# Designing a nanobody against a DUF4160 protein

Our target is a DUF4160 domain-containing protein from Cyanophyceae.

Target sequence: MPTIWREDGFEIRVNPNDHEPAHVHVFKSGGELKVQIQGDVSPLINWGMKDKDAAKACILVNKCRKQLLKAWEDIHG

Starting nanobody, numbered sequentially along the chain: QVQLVESGGGSVQAGGSLRLSCAASGSITSNYNMGWFRQAPGKEREGVAALKSIDGSTYYADSVKGRFTVSLDNAKNTVYLQMNSLKPEDTALYYCAAFRFFGPEPLRDEDVDYWGQGTQVTVSA

In silico complex, binder last:
């Protein structure tokens, strides 16, 4: 699962085995958040990420959405 | 199978120039960021230069800024590293790298998806 972005203790990865709609996996401190990037950025599934970190994760995903979509398309497309 | 093949290494006197080439199998240069790393004897491998696939922007280590230029020929699936004003401290094994990582933190070895075999550059005083 390639890492696309690393900032402030967050790692954002794209899973080559995942299916549409386009989404990413955000990791922080043992927690994981699945975030949709097709259309508006929104959280899908939270696996143990604290609520404050989940909010920051979505802000970060939105900041680098263009790069994340390119990575999704290059990996799946 | 994806492969990266470096060439153009060799020996040169200080102040000289070399151009490294990295031929990629398939259409890898349009789908990956491309870069160059180097490893001097007894040192850790370090990033030297990179070219991002999304917008063509470049990155250079401070030690090589103004002397090295990374460039891309998509028609040939080849990445180049033009090295000018070479110094003895540039002596290292140079590796081509392909990766999907966009930063902003420094690229780590574990973020690289494909490595070349390396080509030796030796700069004598």
């Amino acid at each position: 699962m390639p890492t696309i972005w690393r900032e402030d203790g967050f790692e954002i990865r794209v899973n080559p085995n995942d299916h549409e709609p386009a989404h990413v996996h955000v990791f922080k401190s043992g927690g994981e958040l699945k975030v949709q990037i097709q259309g508006d950025v929104s959280p899908l599934i939270n696996w143990g990420m604290k609520d404050k970190d989940a909010a920051k994760a979505c802000i970060l995903v939105n900041k680098c959405r263009k790069q994340l979509l390119k990575a999704w398309e290059d990996i799946h497309g | 199978q994806v492969q990266l093949v470096e060439s153009g290494g060799g020996s040169v006197q200080a102040g000289g120039s070399l151009r490294l080439s990295c031929a990629a199998s398939g259409s890898i240069t349009s789908n990956y960021n491309m870069g160059w790393f180097r490893q001097a004897p007894g040192k850790e491998r370090e990033g030297v230069a990179a070219l991002k696939s999304i917008d063509g922007s470049t990155y250079y280590a401070d030690s090589v800024k103004g002397r090295f230029t990374v460039s891309l020929d998509n028609a040939k699936n080849t990445v180049y590293l033009q090295m000018n004003s070479l110094k003895p401290e540039d002596t290292a094994l140079y590796y081509c790298a392909a990766f999907r990582f966009f930063g902003p933190e420094p690229l780590r070895d574990e973020d690289v998806d494909y490595w070349g075999q390396g080509t030796q550059v030796t700069v004598s005083a």

The structures here are computed, so every effect on binding is a prediction rather than a measurement.

## Round 1: p.Phe102Met and p.Pro104Glu

We begin in the binder's CDR3 loop. Phe102 makes a backbone hydrogen bond with target Ile4 and rests against Ile4, Trp5 and Gln67, while binder Pro104 leans on the same Trp5.

The calculation disfavors the pair, so the starting nanobody remains our working design. The variant has no reliable placement on the target. Trading two rings for flexible side chains may loosen the fit around Trp5, though we cannot separate the swaps.

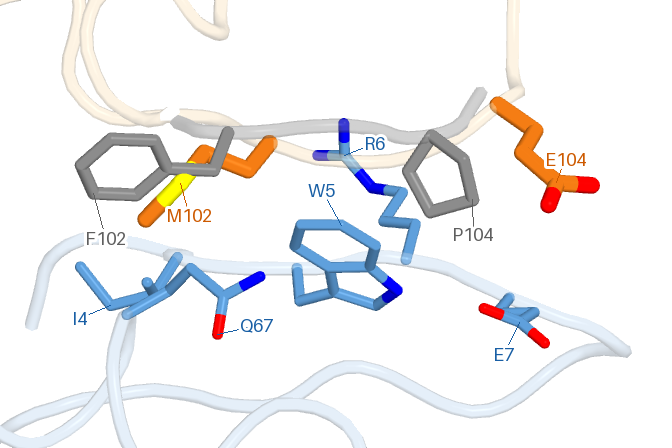
Swaps p.Phe102Met and p.Pro104Glu near target Ile4, Trp5 and Gln67, with old side chains gray, new ones orange and target residues blue. Throughout, dashed lines are the polar contacts of just the one model drawn; the text goes by what most predictions agree on, which may be fewer bonds.

## Round 2: p.Phe101Tyr and p.Phe102Tyr

Now two neighboring CDR3 rings each gain a hydroxyl. Phe101 lies along target Thr3, Ile4, Trp5 and Arg6, and Phe102 meets Ile4, Trp5 and Gln67.

This variant is predicted to bind much more tightly and becomes the working design. Both tyrosines keep the old contacts and Tyr102 adds target Lys70, although binder Gly103 loses a backbone hydrogen bond to target Arg6. Tyrosine plausibly preserves ring packing while better suiting the polar surroundings. The credit belongs to the pair.

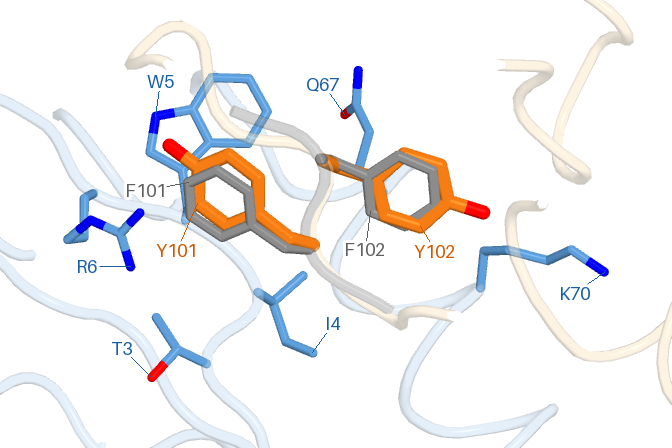
Swaps p.Phe101Tyr and p.Phe102Tyr with target Thr3 through Arg6, Gln67 and Lys70.

## Round 3: p.Tyr102Ser

Serine keeps a hydroxyl at binder position 102 without the ring. The tyrosine it replaces touches target Ile4, Trp5, Gln67 and Lys70.

The swap is expected to reduce affinity sharply, and Tyr102 stays. No dependable complex emerges. Since this is a single change, we can infer that a hydroxyl on a short side chain is no substitute for the aromatic surface.

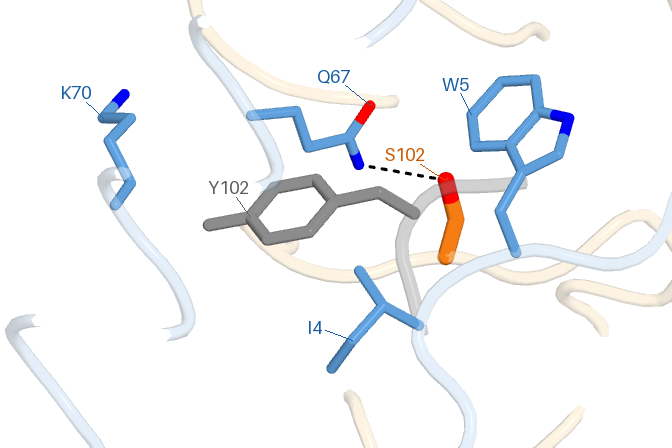
Swap p.Tyr102Ser among target Ile4, Trp5, Gln67 and Lys70.

## Round 4: p.Ile54Arg and p.Arg100Tyr

Ile54, in CDR2, sits against the target's helical residues Lys66, Gln67 and Lys70. Arg100, in CDR3, touches target Pro2, Asp74 and Ile75.

Together the swaps are predicted to be deleterious, and we keep neither. Yet new contacts appear: Arg54 forms a salt bridge with target Asp74, Tyr100 adds target Ile4, and binder Tyr101 gains a backbone hydrogen bond with target Thr3. Meanwhile, position 54 lets go of Lys66 and Gln67, and binder Tyr102 loses its packing against Ile4. That lost packing may outweigh the gains.

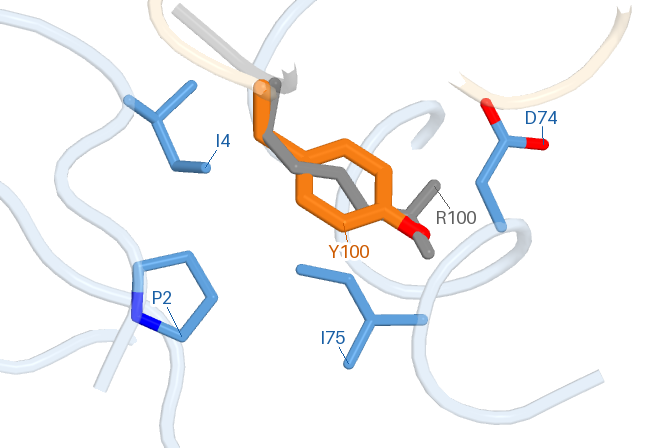
Swap p.Arg100Tyr beside target Pro2, Ile4, Asp74 and Ile75.

## Round 5: p.Ser30Arg

Over in CDR1, Ser30 only grazes target Lys70. Arginine puts a long, positively charged side chain there.

The calculation favors this swap, and we carry it forward. Arg30 merely brushes target Lys70 and Asp74, so the contacts do little to explain the gain. Longer-range attraction to the acidic Asp74 is one possibility.

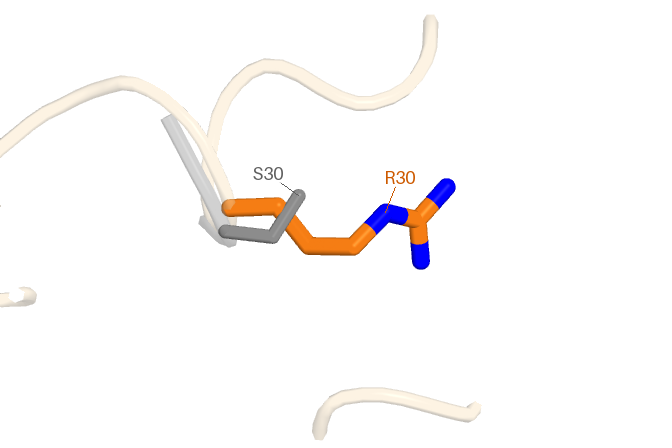
Swap p.Ser30Arg, with no target residue close enough to be drawn.

## Round 6: p.Glu105Tyr

Back in CDR3, Glu105 lies against target Arg6 and hydrogen-bonds to the backbone of target Asp8.

With tyrosine here, the nanobody is predicted to bind far more weakly, so we retain glutamate. The model cannot place the variant with confidence. A carboxylate probably suits this spot because it can accept a backbone hydrogen bond while complementing the nearby arginine's charge.

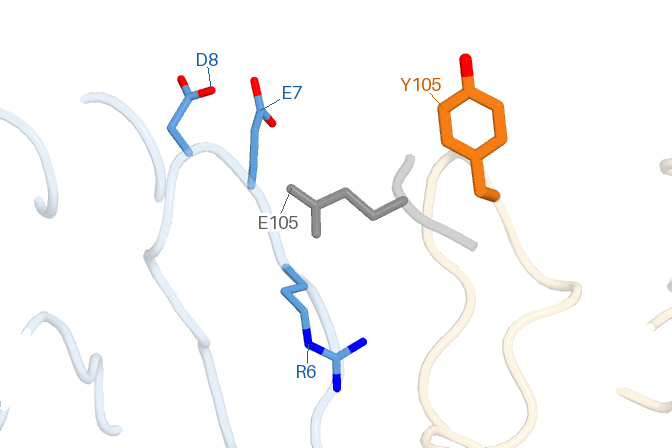
Swap p.Glu105Tyr, laid onto the working design's pose, near target Arg6, Glu7 and Asp8.

## Round 7: p.Tyr102Val

Next, binder position 102 takes a small, branched hydrophobic residue. In the current working design, Tyr102 contacts target Ile4, Trp5 and Gln67 and shares a backbone hydrogen bond with Ile4.

Valine is strongly disfavored by the calculation and is dropped. Its binding geometry is uncertain. Taken with serine, it suggests that this position needs the reach and flat face of a ring, which neither small residue supplies.

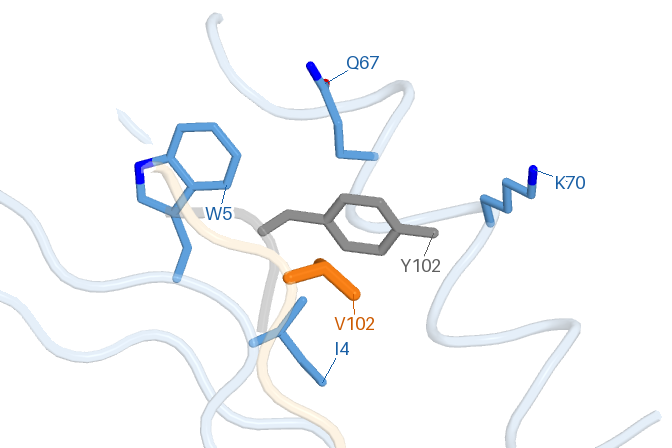
Swap p.Tyr102Val with target Ile4, Trp5, Gln67 and Lys70.

## Round 8: p.Tyr101Val and p.Gly103Ser

These swaps flank binder Tyr102. Tyr101 covers target Thr3 through Arg6, and Gly103 now makes a backbone hydrogen bond with target Ile4.

A large drop in affinity is expected, and the working design stands. We get no trustworthy arrangement to inspect. Valine may cover too little of the target's strand, or serine may restrict a backbone shape that glycine allows.

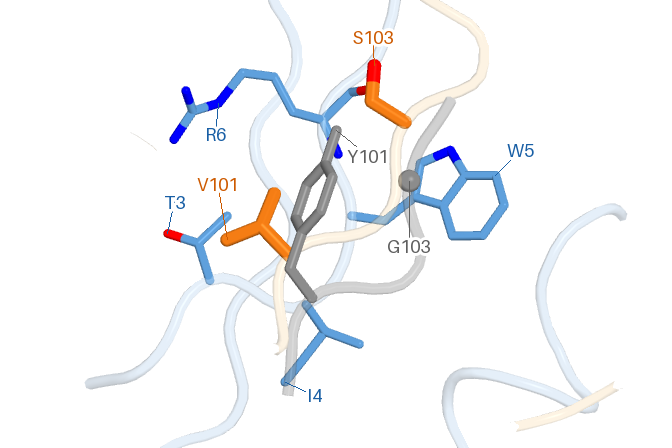
Swaps p.Tyr101Val and p.Gly103Ser along target Thr3, Ile4, Trp5 and Arg6.

## Round 9: p.Tyr101Arg and p.Tyr102Glu

Here both CDR3 tyrosines become charged residues. Between them, they touch target Thr3 through Arg6 and Gln67.

The combination is predicted to be highly deleterious, so both rings stay. The modeled complex is too uncertain to read. Charged groups are costly to remove from water, and they probably make poor partners for target Ile4 and Trp5.

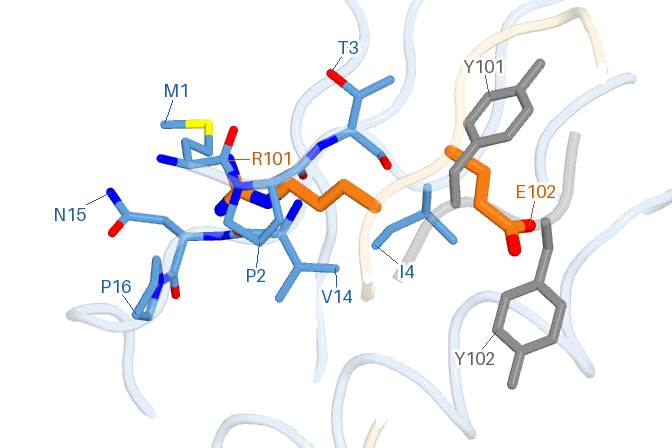
Swaps p.Tyr101Arg and p.Tyr102Glu, laid onto the working design's pose, with target Met1 through Ile4 and Val14 through Pro16.

## Round 10: p.Asn31Ser and p.Tyr101Met

Asn31, in CDR1, has only a glancing contact with target Asp74. Tyr101, in CDR3, spans target Thr3 through Arg6.

Much weaker binding is predicted, and neither swap is kept. No convincing docking results. Methionine is hydrophobic but lacks a rigid, flat face, which makes position 101 the likelier cause, although the serine could contribute.

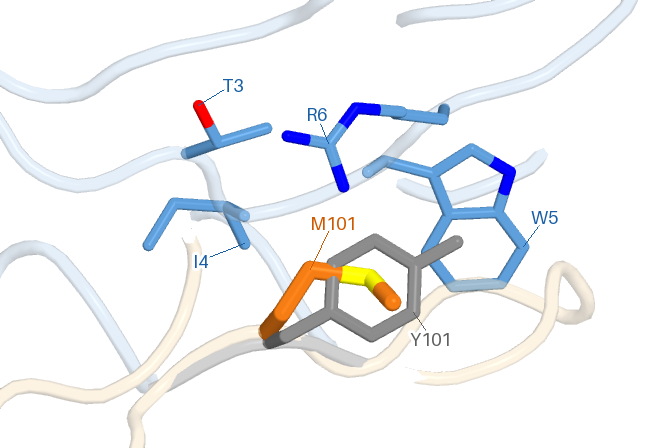
Swap p.Tyr101Met against target Thr3, Ile4, Trp5 and Arg6.

## Round 11: p.Ile54Trp and p.Tyr102Phe

This round enlarges binder Ile54, which meets target Lys66, Gln67 and Lys70. It also returns binder Tyr102, beside target Ile4, Trp5 and Gln67, to phenylalanine.

The calculation heavily disfavors the pair, and we leave it behind. The variant's position on the target is unresolved. Phenylalanine was compatible with the starting interface, so we might suspect that tryptophan crowds the helix, but the missing hydroxyl may matter too.

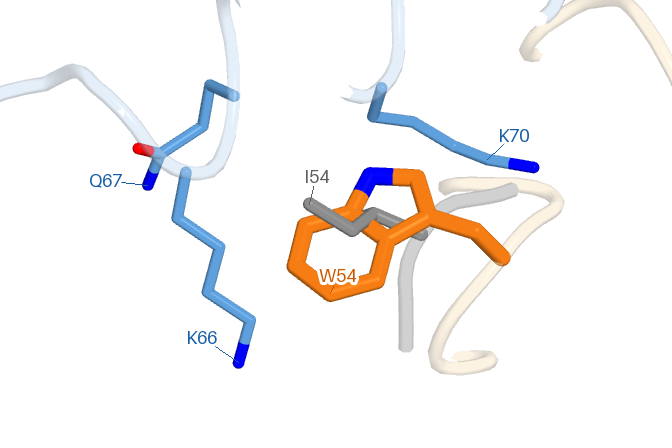
Swap p.Ile54Trp, laid onto the working design's pose, beside target Lys66, Gln67 and Lys70.

## Round 12: p.Gly103Phe and p.Arg108Asp

In CDR3, Gly103 bonds to the backbone of target Ile4. Arg108 rests against target Arg6, putting two positive charges close together.

These swaps are expected to reduce affinity greatly, and the working design is unchanged. Without a credible complex, we cannot tell whether aspartate pairs with Arg6. Any relief of repulsion may be overwhelmed by a bulky ring where the two backbones meet.

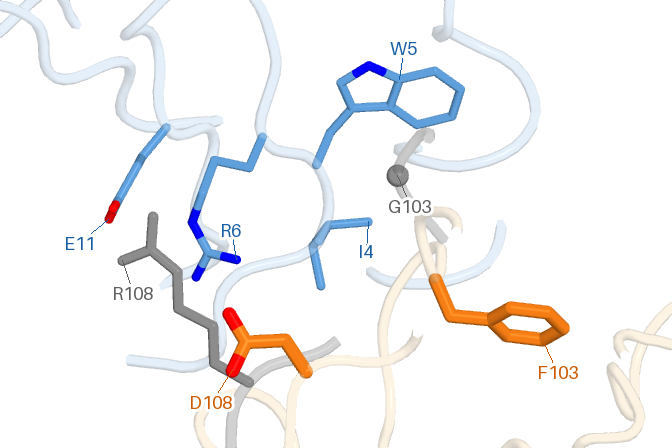
Swaps p.Gly103Phe and p.Arg108Asp, laid onto the working design's pose, with target Ile4, Trp5, Arg6 and Glu11.

## Round 13: p.Arg100Thr and p.Arg108Leu

Two CDR3 arginines now become uncharged. Arg100 reaches target Pro2, Asp74 and Ile75, and Arg108 lies beside target Arg6.

The variant is predicted to bind much more weakly, so both arginines remain. Leu108 still touches Arg6, without the like-charge pairing, but Thr100 keeps only Ile75. The shorter reach at position 100 is a plausible cause, though neither swap is tested alone.

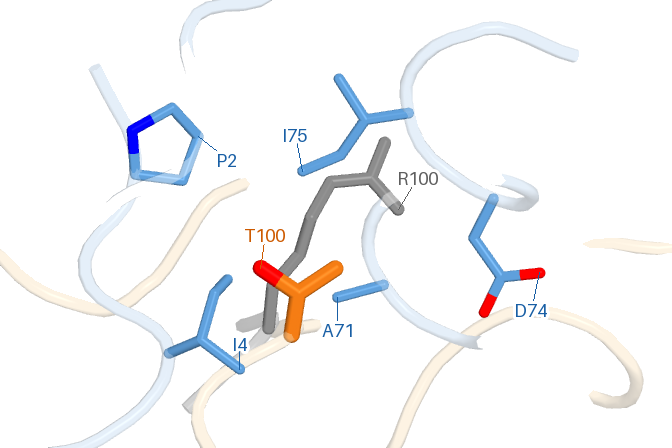
Swap p.Arg100Thr near target Pro2, Ile4, Ala71, Asp74 and Ile75.

## Round 14: p.Arg30Phe and p.Gly103Met

Binder Arg30 skims target Lys70 and Asp74, while binder Gly103 hydrogen-bonds to the Ile4 backbone. Both receive sizable hydrophobic side chains.

The predicted effect is severely deleterious, and we discard both swaps. The model settles on no clear binding mode. This again fits a need for glycine at 103, but each replacement there has come with another swap, and losing Arg30 could also hurt.

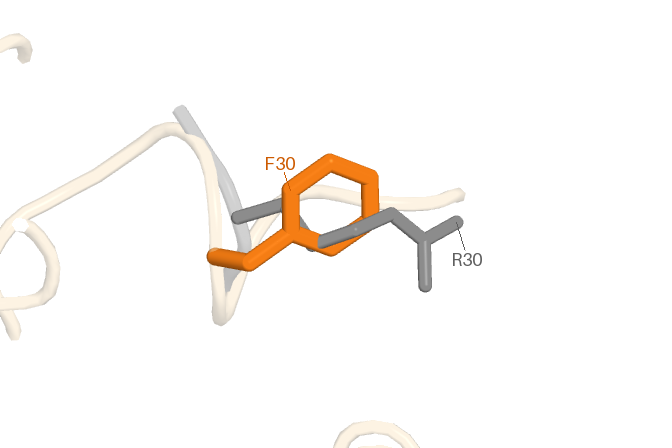
Swap p.Arg30Phe, laid onto the working design's pose, with no target residue near enough to be drawn.

## Round 15: p.Pro104Asn and p.Asp111Ile

In CDR3, Pro104 nestles against target Trp5 and Glu7, and Asp111 forms a salt bridge with target Arg6.

This pair is strongly disfavored by the calculation and is not adopted. Its contacts cannot be assigned reliably. Isoleucine cannot make that salt bridge, and asparagine lacks proline's backbone constraint, so either could be responsible.

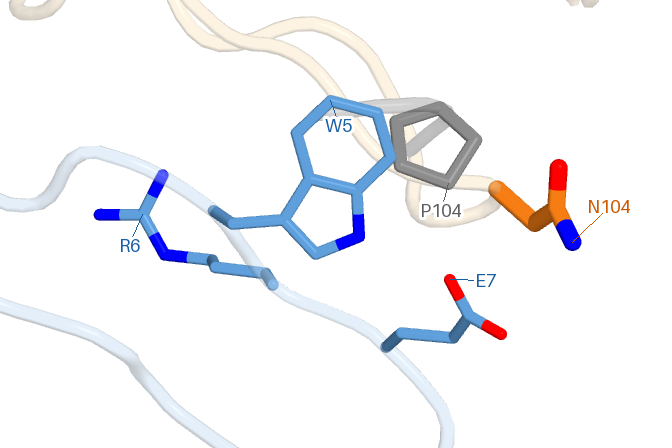
Swap p.Pro104Asn beside target Trp5, Arg6 and Glu7.

## Round 16: p.Asn31Lys and p.Lys52Tyr

Asn31, in CDR1, just reaches target Asp74. Lys52, in CDR2, has no consistent contact with the target.

The pair is expected to enhance affinity and joins the working design. Lys31 now rests against Asp74, while Tyr52 still has no regular partner. Lysine's length and charge plausibly suit that acidic residue, although no salt bridge is modeled and Tyr52 may help indirectly.

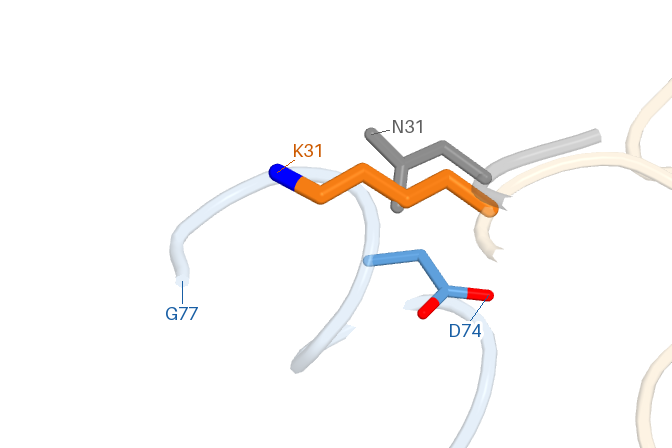
Swap p.Asn31Lys with target Asp74 and Gly77.

## The design with p.Ser30Arg, p.Asn31Lys, p.Lys52Tyr, p.Phe101Tyr and p.Phe102Tyr

These five swaps give the best design overall. It has a confidently modeled interface and is predicted to bind far more tightly than the starting nanobody.

Final sequence: QVQLVESGGGSVQAGGSLRLSCAASGSITRKYNMGWFRQAPGKEREGVAALYSIDGSTYYADSVKGRFTVSLDNAKNTVYLQMNSLKPEDTALYYCAAFRYYGPEPLRDEDVDYWGQGTQVTVSA

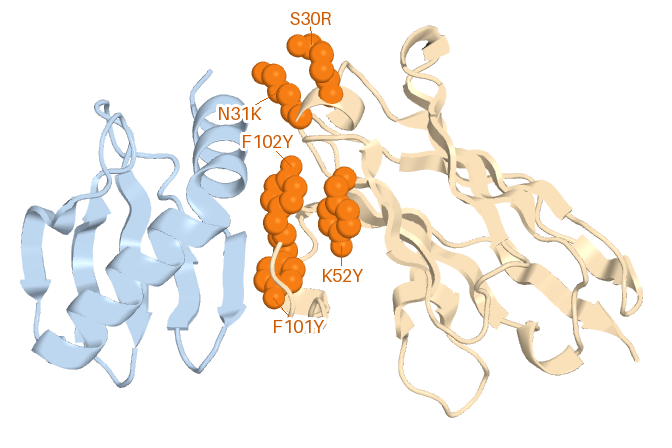
The whole final complex, with the target pale blue, the binder pale orange and side chains that differ from the start as orange spheres.

So what does this target want? The predictions favor a CDR3 laid along its strand from Ile4 to Glu7. Binder positions 101 and 102 are best served by aromatic rings, with two tyrosines the best combination tried. Tyr102 and Gly103 both hydrogen-bond to the backbone of target Ile4, and binder Pro104 rests on target Trp5 and Glu7. Acidic binder residues gather around target Arg6: Glu105 lies against it, and Glu110 and Asp111 form salt bridges with it.

On the helical side, the predictions favor keeping binder Ile54 against target Lys66, Gln67 and Lys70, and the long Arg100 against target Pro2, Asp74 and Ile75. They also favor positive side chains in CDR1, where Arg30 ends up in a backbone hydrogen bond with target Lys70 and Lys31 meets target Asp74.

The clearest things to avoid, by these predictions, are small side chains at 102 and tyrosine at 105. Paired swaps add more tentative warnings against nonaromatic residues at 101, replacing Gly103, enlarging Ile54, shortening Arg100, and giving up Pro104 and Asp111.